The target is cysteine dioxygenase from an unclassified Microcoleus, possibly just one domain of the protein.

Target sequence: MHNPDLNSFLMKLKKCLVLNDYLDVMKNTSFSDINFGSYIHFQKNGYTRNSIIRTNEFELILICWMNDQQSAIHDHGDSECIMVCLNGKLSENRYIFSNNQKAEAINVDALVKIFSKTLAQFDISHINNKLGIHEIININSDYSISLHLYIPYMDTSVSYKPVLNFFE

Starting minibinder: MKKEKFKELMKKYNLSPKELKGGIYIHFPESDEDDDKTQVLLNTKNLSGETLKKVINILAELFPQ

A model of the two together, with the target as the first chain:
Amino acid sequence: MHNPDLNSFLMKLKKCLVLNDYLDVMKNTSFSDINFGSYIHFQKNGYTRNSIIRTNEFELILICWMNDQQSAIHDHGDSECIMVCLNGKLSENRYIFSNNQKAEAINVDALVKIFSKTLAQFDISHINNKLGIHEIININSDYSISLHLYIPYMDTSVSYKPVLNFFE
Amino acid sequence: MKKEKFKELMKKYNLSPKELKGGIYIHFPESDEDDDKTQVLLNTKNLSGETLKKVINILAELFPQ
Repeated sequence: MHNPDLNSFLMKLKKCLVLNDYLDVMKNTSFSDINFGSYIHFQKNGYTRNSIIRTNEFELILICWMNDQQSAIHDHGDSECIMVCLNGKLSENRYIFSNNQKAEAINVDALVKIFSKTLAQFDISHINNKLGIHEIININSDYSISLHLYIPYMDTSVSYKPVLNFFE
Repeated sequence: MKKEKFKELMKKYNLSPKELKGGIYIHFPESDEDDDKTQVLLNTKNLSGETLKKVINILAELFPQ
């Protein structure tokens, strides 16, 4: 399917060399002009992750959230993550570890919330593991859609789930 | 292995998952080979003192030494 506005956006991303290039493209793009429709999928048992493109340098995905859906608290490995709220309204809760024990000694860290921030339509958030870990929650009464750019593409991440999740 | 042991320890200390809401989050690796990489995050402000004592005992048995 021909999609010139999406293709133009992707070509701008492909020309980026450093993080600030990607940030500039994401901040200066008029996302209201781009049709993401072919990547939109919702499901009742959890949010969806819909890959748009993956190159050697980055990955772009669309995440679709029905009401009450949210991610686990998670990190981003060695990647940068730039997210944009395309539709609806999302909450980002961002956390750091208050006690950085050496890896050999303890697998337990105290979790400290840095902030809770509302992402309205076209708001942008940037995170990497130096900035913290986070969870994303759909706080819209209906659905939300967000665009996520990983630089580089994300091979691994660690998700931290509440205890109840392991008893169901 | 640590996932199943954690469930056993919850029973041992008579602790329900609801009592831990908002106070503990766990990453259990998908592969049994990575079981030693199990990670726990605590938000002790969301745990009662009695519950926290039980959690400390559970974690001591789950991560010996």

The site has two main stretches. One runs from the target's Asn107 into a strand ending at Leu111; the other runs from a loop at Val158 through a short helix to Phe167. The binder lays its first strand and first helix against the latter, and its second strand along the former. Every structure and every effect on binding described here is computed, with no experiment behind it.

## Round 1: His27Phe

After His27Phe, the predicted affinity is far lower. His27, on the binder's first strand, rests against the target's Val158 and Tyr160 and hydrogen bonds to the Ser159 backbone. Phenylalanine cannot make that bond, which may contribute, but the variant has no reliable placement to inspect.

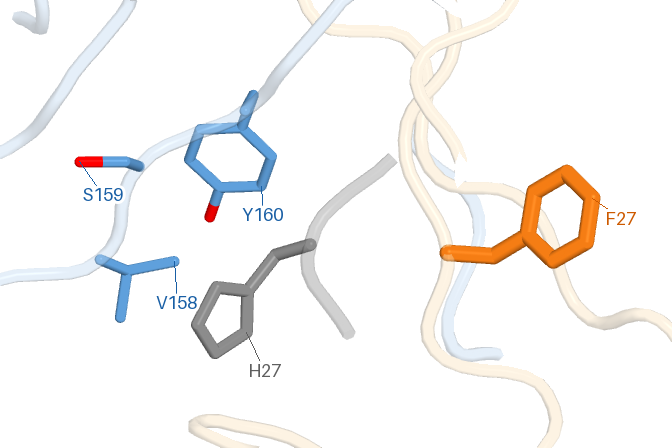
His27Phe overlaid on the parent's pose near Val158, Ser159 and Tyr160, with the old side chain gray, the new one orange and target residues blue. Here and below, any dashes link polar atoms that lie close in one sampled model; the text counts only contacts that most of the models share.

## Round 2: Asp32Glu and Asn46Gly

If you make Asp32Glu and Asn46Gly together, predicted binding goes up. Both sit in binder loops, and neither touches the target consistently before or after, so the contacts don't explain the gain. The pair joins the parent sequence.

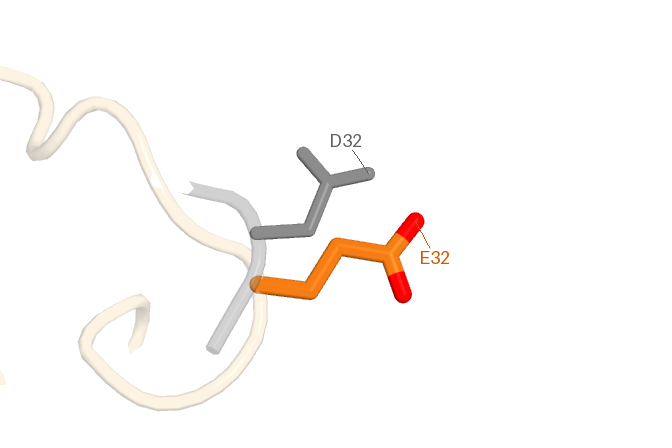
Asp32Glu, with no target residue near enough to draw.

## Round 3: Ile24Phe and His27Val

In the Ile24Phe and His27Val variant, the modelled interaction is much weaker than in the parent sequence, and no dependable pose emerges. A ring replaces the isoleucine that lies against the target's Val163, while valine removes the side chain's ability to bond to Ser159. Either could be responsible.

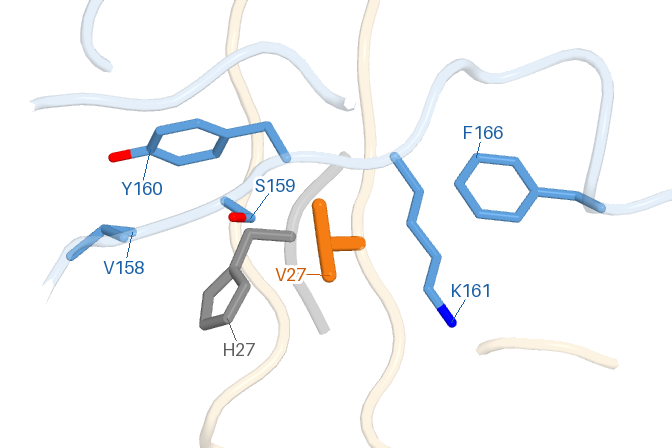
His27Val near the target's Val158, Ser159 and Tyr160.

## Round 4: Ile24Met

After Ile24Met, the computed affinity is higher. This first-strand position still meets the target's Val163, and the binder's Phe6 and Val40 pick up contacts with Phe167 and Val108, respectively. A flexible, unbranched hydrophobic chain may let its neighbours settle more closely. Met24 is carried forward.

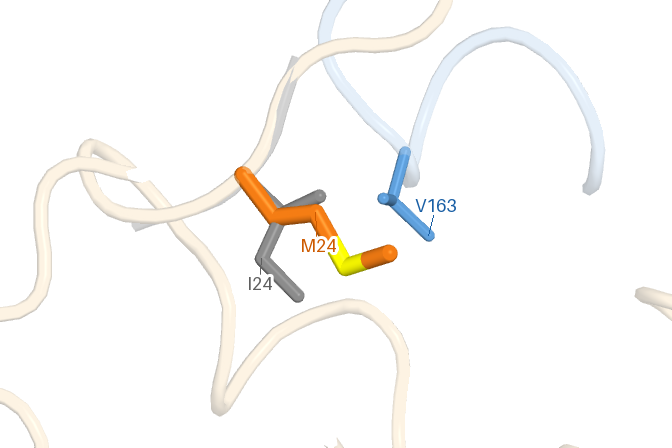
Ile24Met beside the target's Val163.

## Round 5: Phe63Ala

If you make Phe63Ala, expected binding goes down. The ring, near the binder's C-terminus, covers the target's Asn107 and Val108, whereas alanine only grazes Ala105. The backbones of the binder's Asp36 and Thr38 also lose their hydrogen bonds to Asn107. Despite some new contacts elsewhere, this edge of the interface seems to need the ring's support.

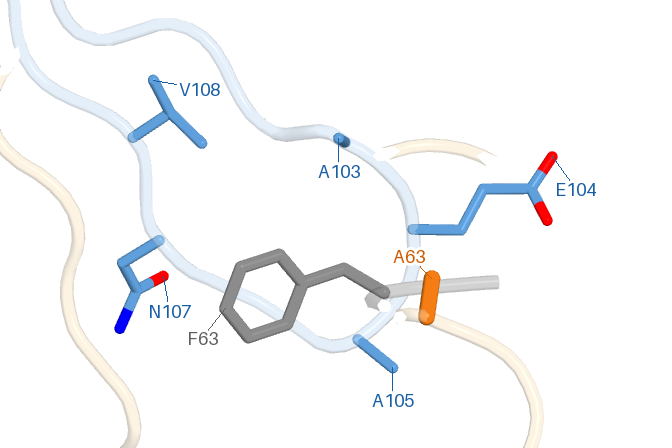
Phe63Ala near the target's Ala105, Asn107 and Val108.

## Round 6: His27Phe and Val40Leu

In the His27Phe and Val40Leu variant, predicted binding is far weaker than in the parent sequence, with no trustworthy pose. Val40, on the binder's second strand, normally pairs its backbone with the target's Asn107 and Asp109. His27Phe was already this damaging alone, so we learn little about leucine.

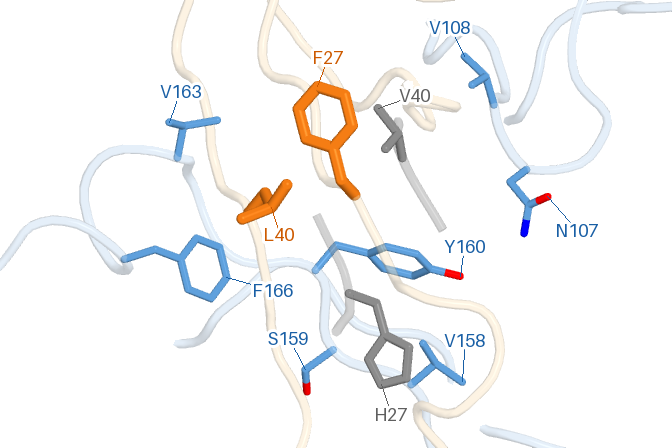
Val40Leu and His27Phe overlaid on the parent's pose, near the target's Asn107, Val108 and Val158 to Tyr160.

## Round 7: Pro17Leu

After Pro17Leu, the modelled affinity is much lower. Leucine keeps this binder loop against the target's Leu164 and Phe167 and even reaches Val163. But on the first helix, Lys7 loses its hold on Phe166, and Met10 leaves Phe167. Proline's compact, rigid ring probably helps seat that helix.

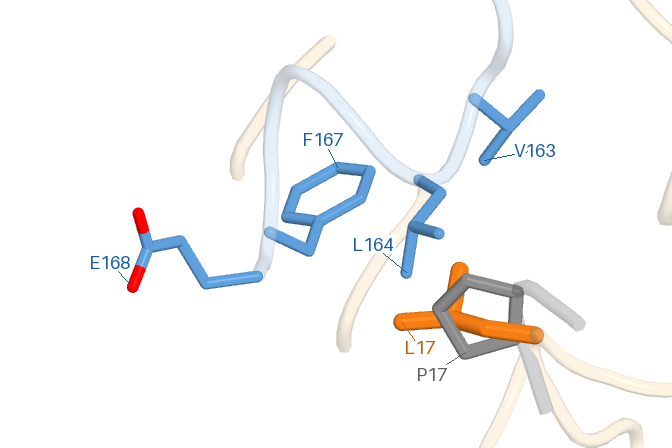
Pro17Leu against the target's Val163, Leu164 and Phe167.

## Round 8: Val40Thr

If you make Val40Thr, computed binding drops sharply. The backbone pairing survives, and the new hydroxyl bonds to the target's Asn107 backbone. However, the hydrophobic contact with Val108 goes, as do the links from the binder's Asp36 and Gln39 to Asn107. Since the two side chains are nearly the same shape, polarity is the likely problem.

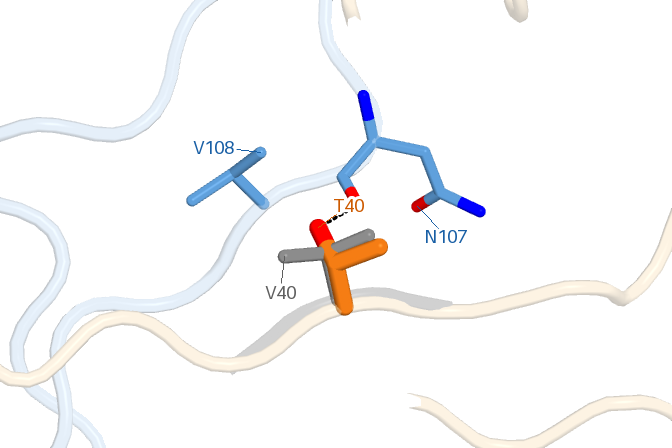
Val40Thr beside the target's Asn107 and Val108.

## Round 9: Phe28Leu and Lys37Arg

In the Phe28Leu and Lys37Arg variant, the predicted interaction is much weaker than in the parent sequence. Leu28, just past the binder's first strand, still meets the target's Phe166, but without an aromatic ring. Lys37 only brushes Asn107, whereas Arg37 brings its positive charge close to the target's Lys102. Both the lost ring and the repulsion are plausible causes.

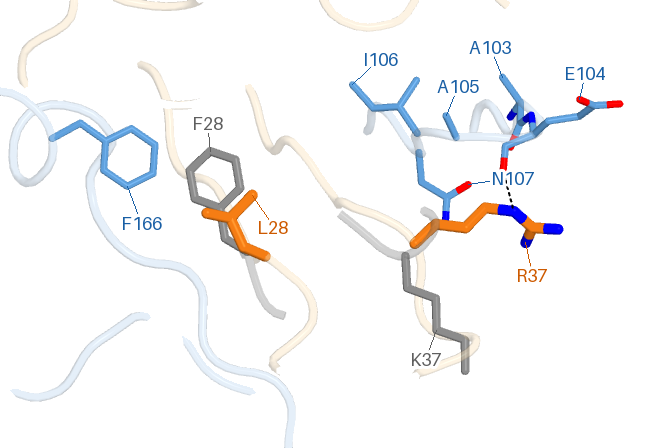
Lys37Arg and Phe28Leu, with the target's Ala103 to Asn107 and Phe166.

## Round 10: Gln39Lys

After Gln39Lys, the expected affinity is higher. In the parent sequence, this second-strand glutamine hydrogen bonds to the target's Asp109 and Asn107 backbone and leans on Tyr160. Lysine lies along Phe97, Asp109 and Tyr160 and bonds to the Ala103 backbone. Its long aliphatic stem probably suits the aromatic rings, and its charge may suit Asp109. Lys39 is kept, although Val40's contact with Val108 lapses.

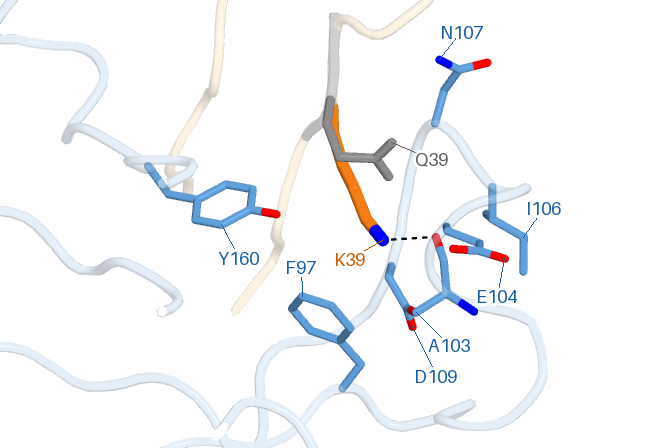
Gln39Lys among the target's Phe97, Ala103, Asp109 and Tyr160.

## Round 11: Phe28Met

If you make Phe28Met, modelled binding falls steeply. Methionine still touches the target's Phe166, though the binder's Pro17 slips off Leu164. With position 28 now changed alone, the inference is that a flat aromatic ring serves Phe166 better than a flexible chain.

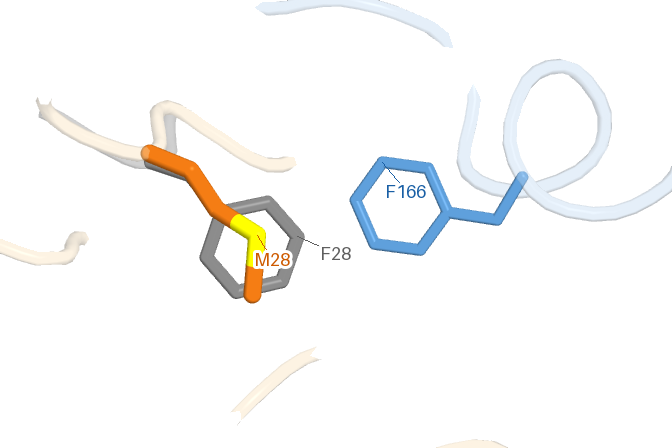
Phe28Met beside the target's Phe166.

## Round 12: Leu41Ile

In the Leu41Ile variant, computed binding is far weaker than in the parent sequence. Both isomers reach from the second strand to the target's Phe97, Leu111 and Tyr160, so the contacts don't account for the loss. Branching closer to the backbone may simply fit this hydrophobic patch less well.

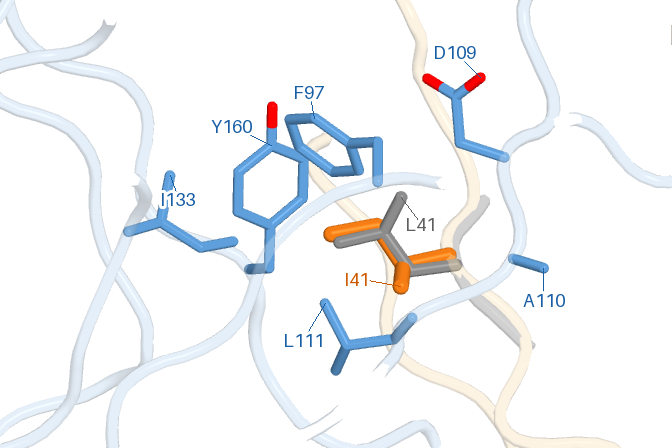
Leu41Ile among the target's Phe97, Leu111 and Tyr160.

## Round 13: Gln65Asn

After Gln65Asn, the predicted affinity is about the same. The binder's C-terminal residue has no lasting contact with the target in either form, so shortening it presumably matters little. The parent sequence keeps glutamine.

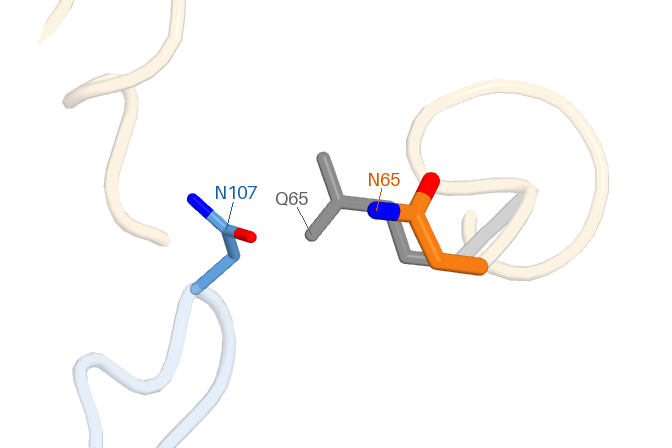
Gln65Asn, with the target's Asn107.

## Round 14: Leu20Phe and Leu42Gln

If you make Leu20Phe and Leu42Gln, expected binding goes down a long way. Binder loop position 20 still touches the target's Val163, and second-strand position 42 keeps its Val108 contact and its backbone bonds to Asp109 and Leu111. Extra bulk at the first or a polar amide at the second could be the cost, but the contacts don't settle it.

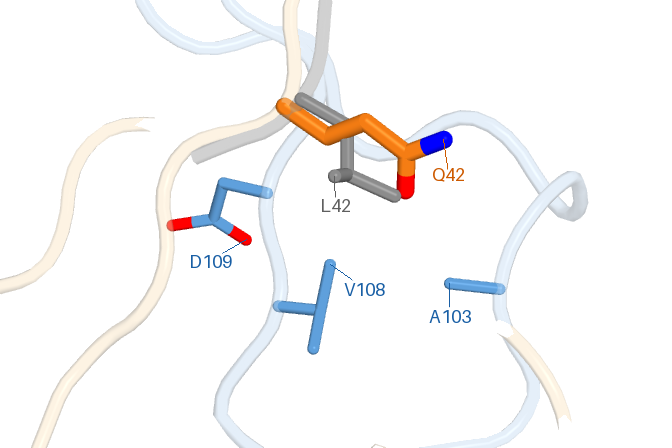
Leu42Gln near the target's Val108 and Asp109.

## Round 15: His27Lys

In the His27Lys variant, the modelled interaction is weaker than in the parent sequence. Lysine keeps the contacts with the target's Val158 and Tyr160 but loses the Ser159 hydrogen bond, and the binder's Tyr25 comes away from Leu111. Taken with phenylalanine, this suggests that histidine works by combining a compact ring with a well-placed polar nitrogen.

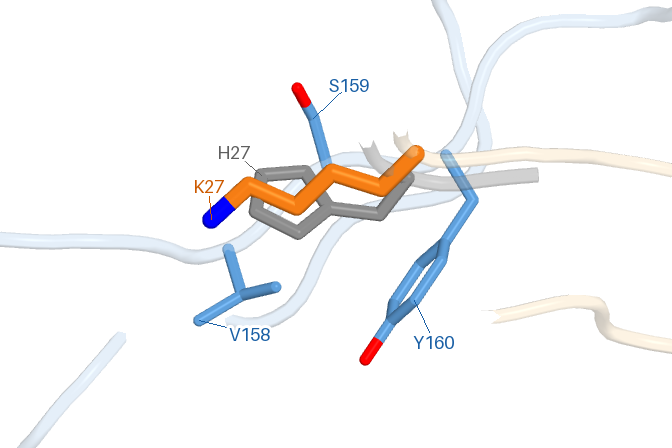
His27Lys beside the target's Val158, Ser159 and Tyr160.

## Round 16: Leu42Phe

After Leu42Phe, the computed affinity is much lower. The backbone bonds to the target's Asp109 and Leu111 persist, as does the Val108 contact, so no lost partner explains the drop. The ring may be an awkward shape for a space that leucine fills.

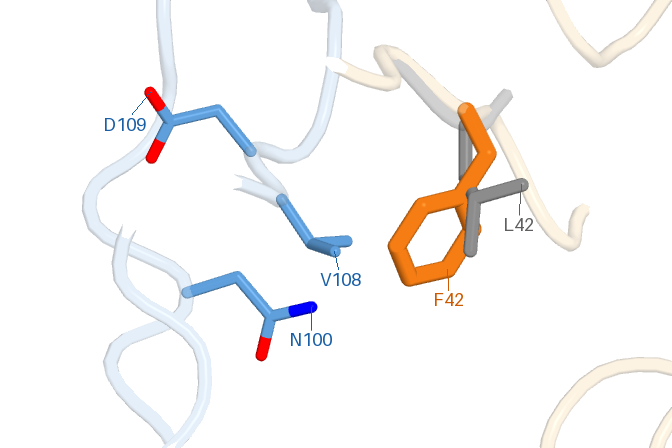
Leu42Phe near the target's Asn100, Val108 and Asp109.

## Round 17: Tyr25Asp

If you make Tyr25Asp, predicted binding falls heavily, and the binder can no longer be placed with confidence. Tyr25 projects from the first strand among the target's Ile73, Leu111, Tyr160, Lys161 and Pro162. Aspartate would probably leave this largely nonpolar pocket underfilled while burying a charge in it.

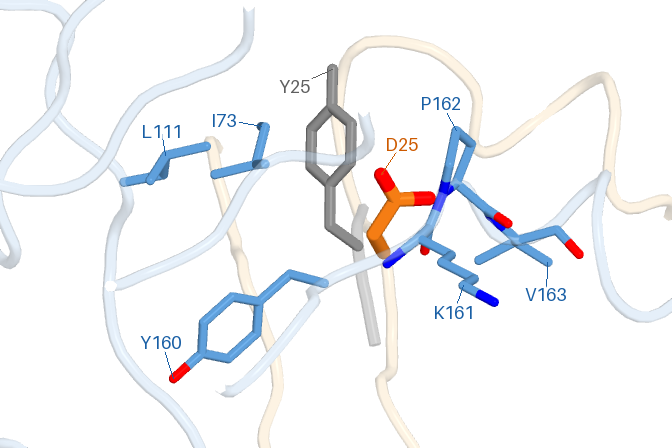
Tyr25Asp overlaid on the parent's pose, among the target's Ile73, Leu111 and Tyr160 to Val163.

## Round 18: Phe28Ser and Lys39Phe

In the Phe28Ser and Lys39Phe variant, expected binding is far weaker than in the parent sequence. Ser28 no longer reaches the target's Phe166, and Phe39 retains only Tyr160 among lysine's partners. The binder shifts, and its first helix loses contacts with Val163 and Phe166. Both positions give something up, so their shares cannot be separated.

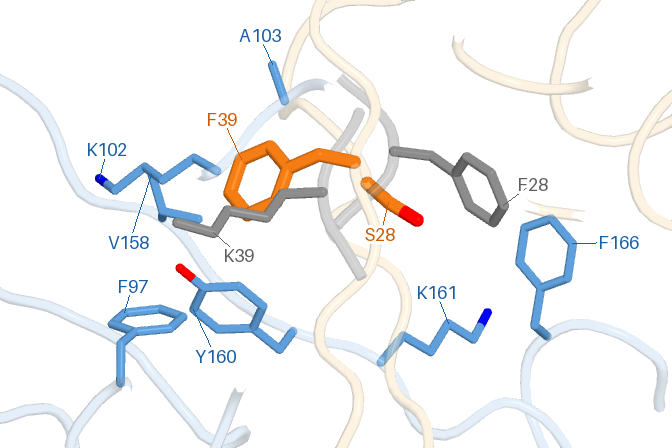
Lys39Phe and Phe28Ser, with the target's Phe97, Ala103, Tyr160 and Phe166.

## What the target wants

The best design carries Ile24Met, Asp32Glu, Gln39Lys and Asn46Gly. It is predicted to bind far better than the start, with a confidently modelled interface.

Final sequence: MKKEKFKELMKKYNLSPKELKGGMYIHFPESEEDDDKTKVLLNTKGLSGETLKKVINILAELFPQ

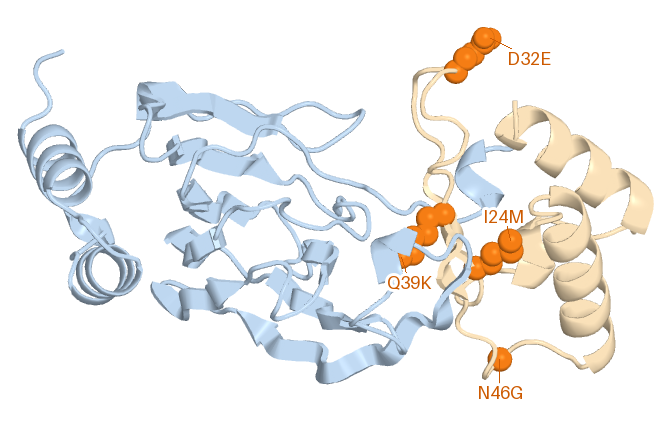
The final complex, with the target pale blue, the binder pale orange and the side chains that differ from the start as orange spheres.

The predictions favor a binder that pairs its backbone with both stretches of the target, Ile26 with Lys161, and Val40 and Leu42 with Asn107, Asp109 and Leu111. On the binder's first strand, they favor flexible, hydrophobic Met24 against Val163, aromatic Tyr25 in the pocket by Ile73 and Leu111, and His27 bonding to Ser159. In the loops, Phe28 supplies a ring for the target's Phe166, Phe63 covers Asn107 and Val108, and Pro17 appears to keep the first helix against Phe166 and Phe167. The second strand does best with long, positively charged Lys39, nonpolar Val40, and leucine at both 41 and 42.

The same predictions argue against a charge at binder position 25, a hydroxyl at 40, extra bulk at 17 or 42, and replacing the rings at 27, 28 or 63. Positive charge near the target's Lys102 is suspect, though never tested alone. Even a swap that keeps the same partners, such as Leu41Ile, can cost a great deal of predicted affinity, so side-chain shape seems to matter here as much as hydrophobicity.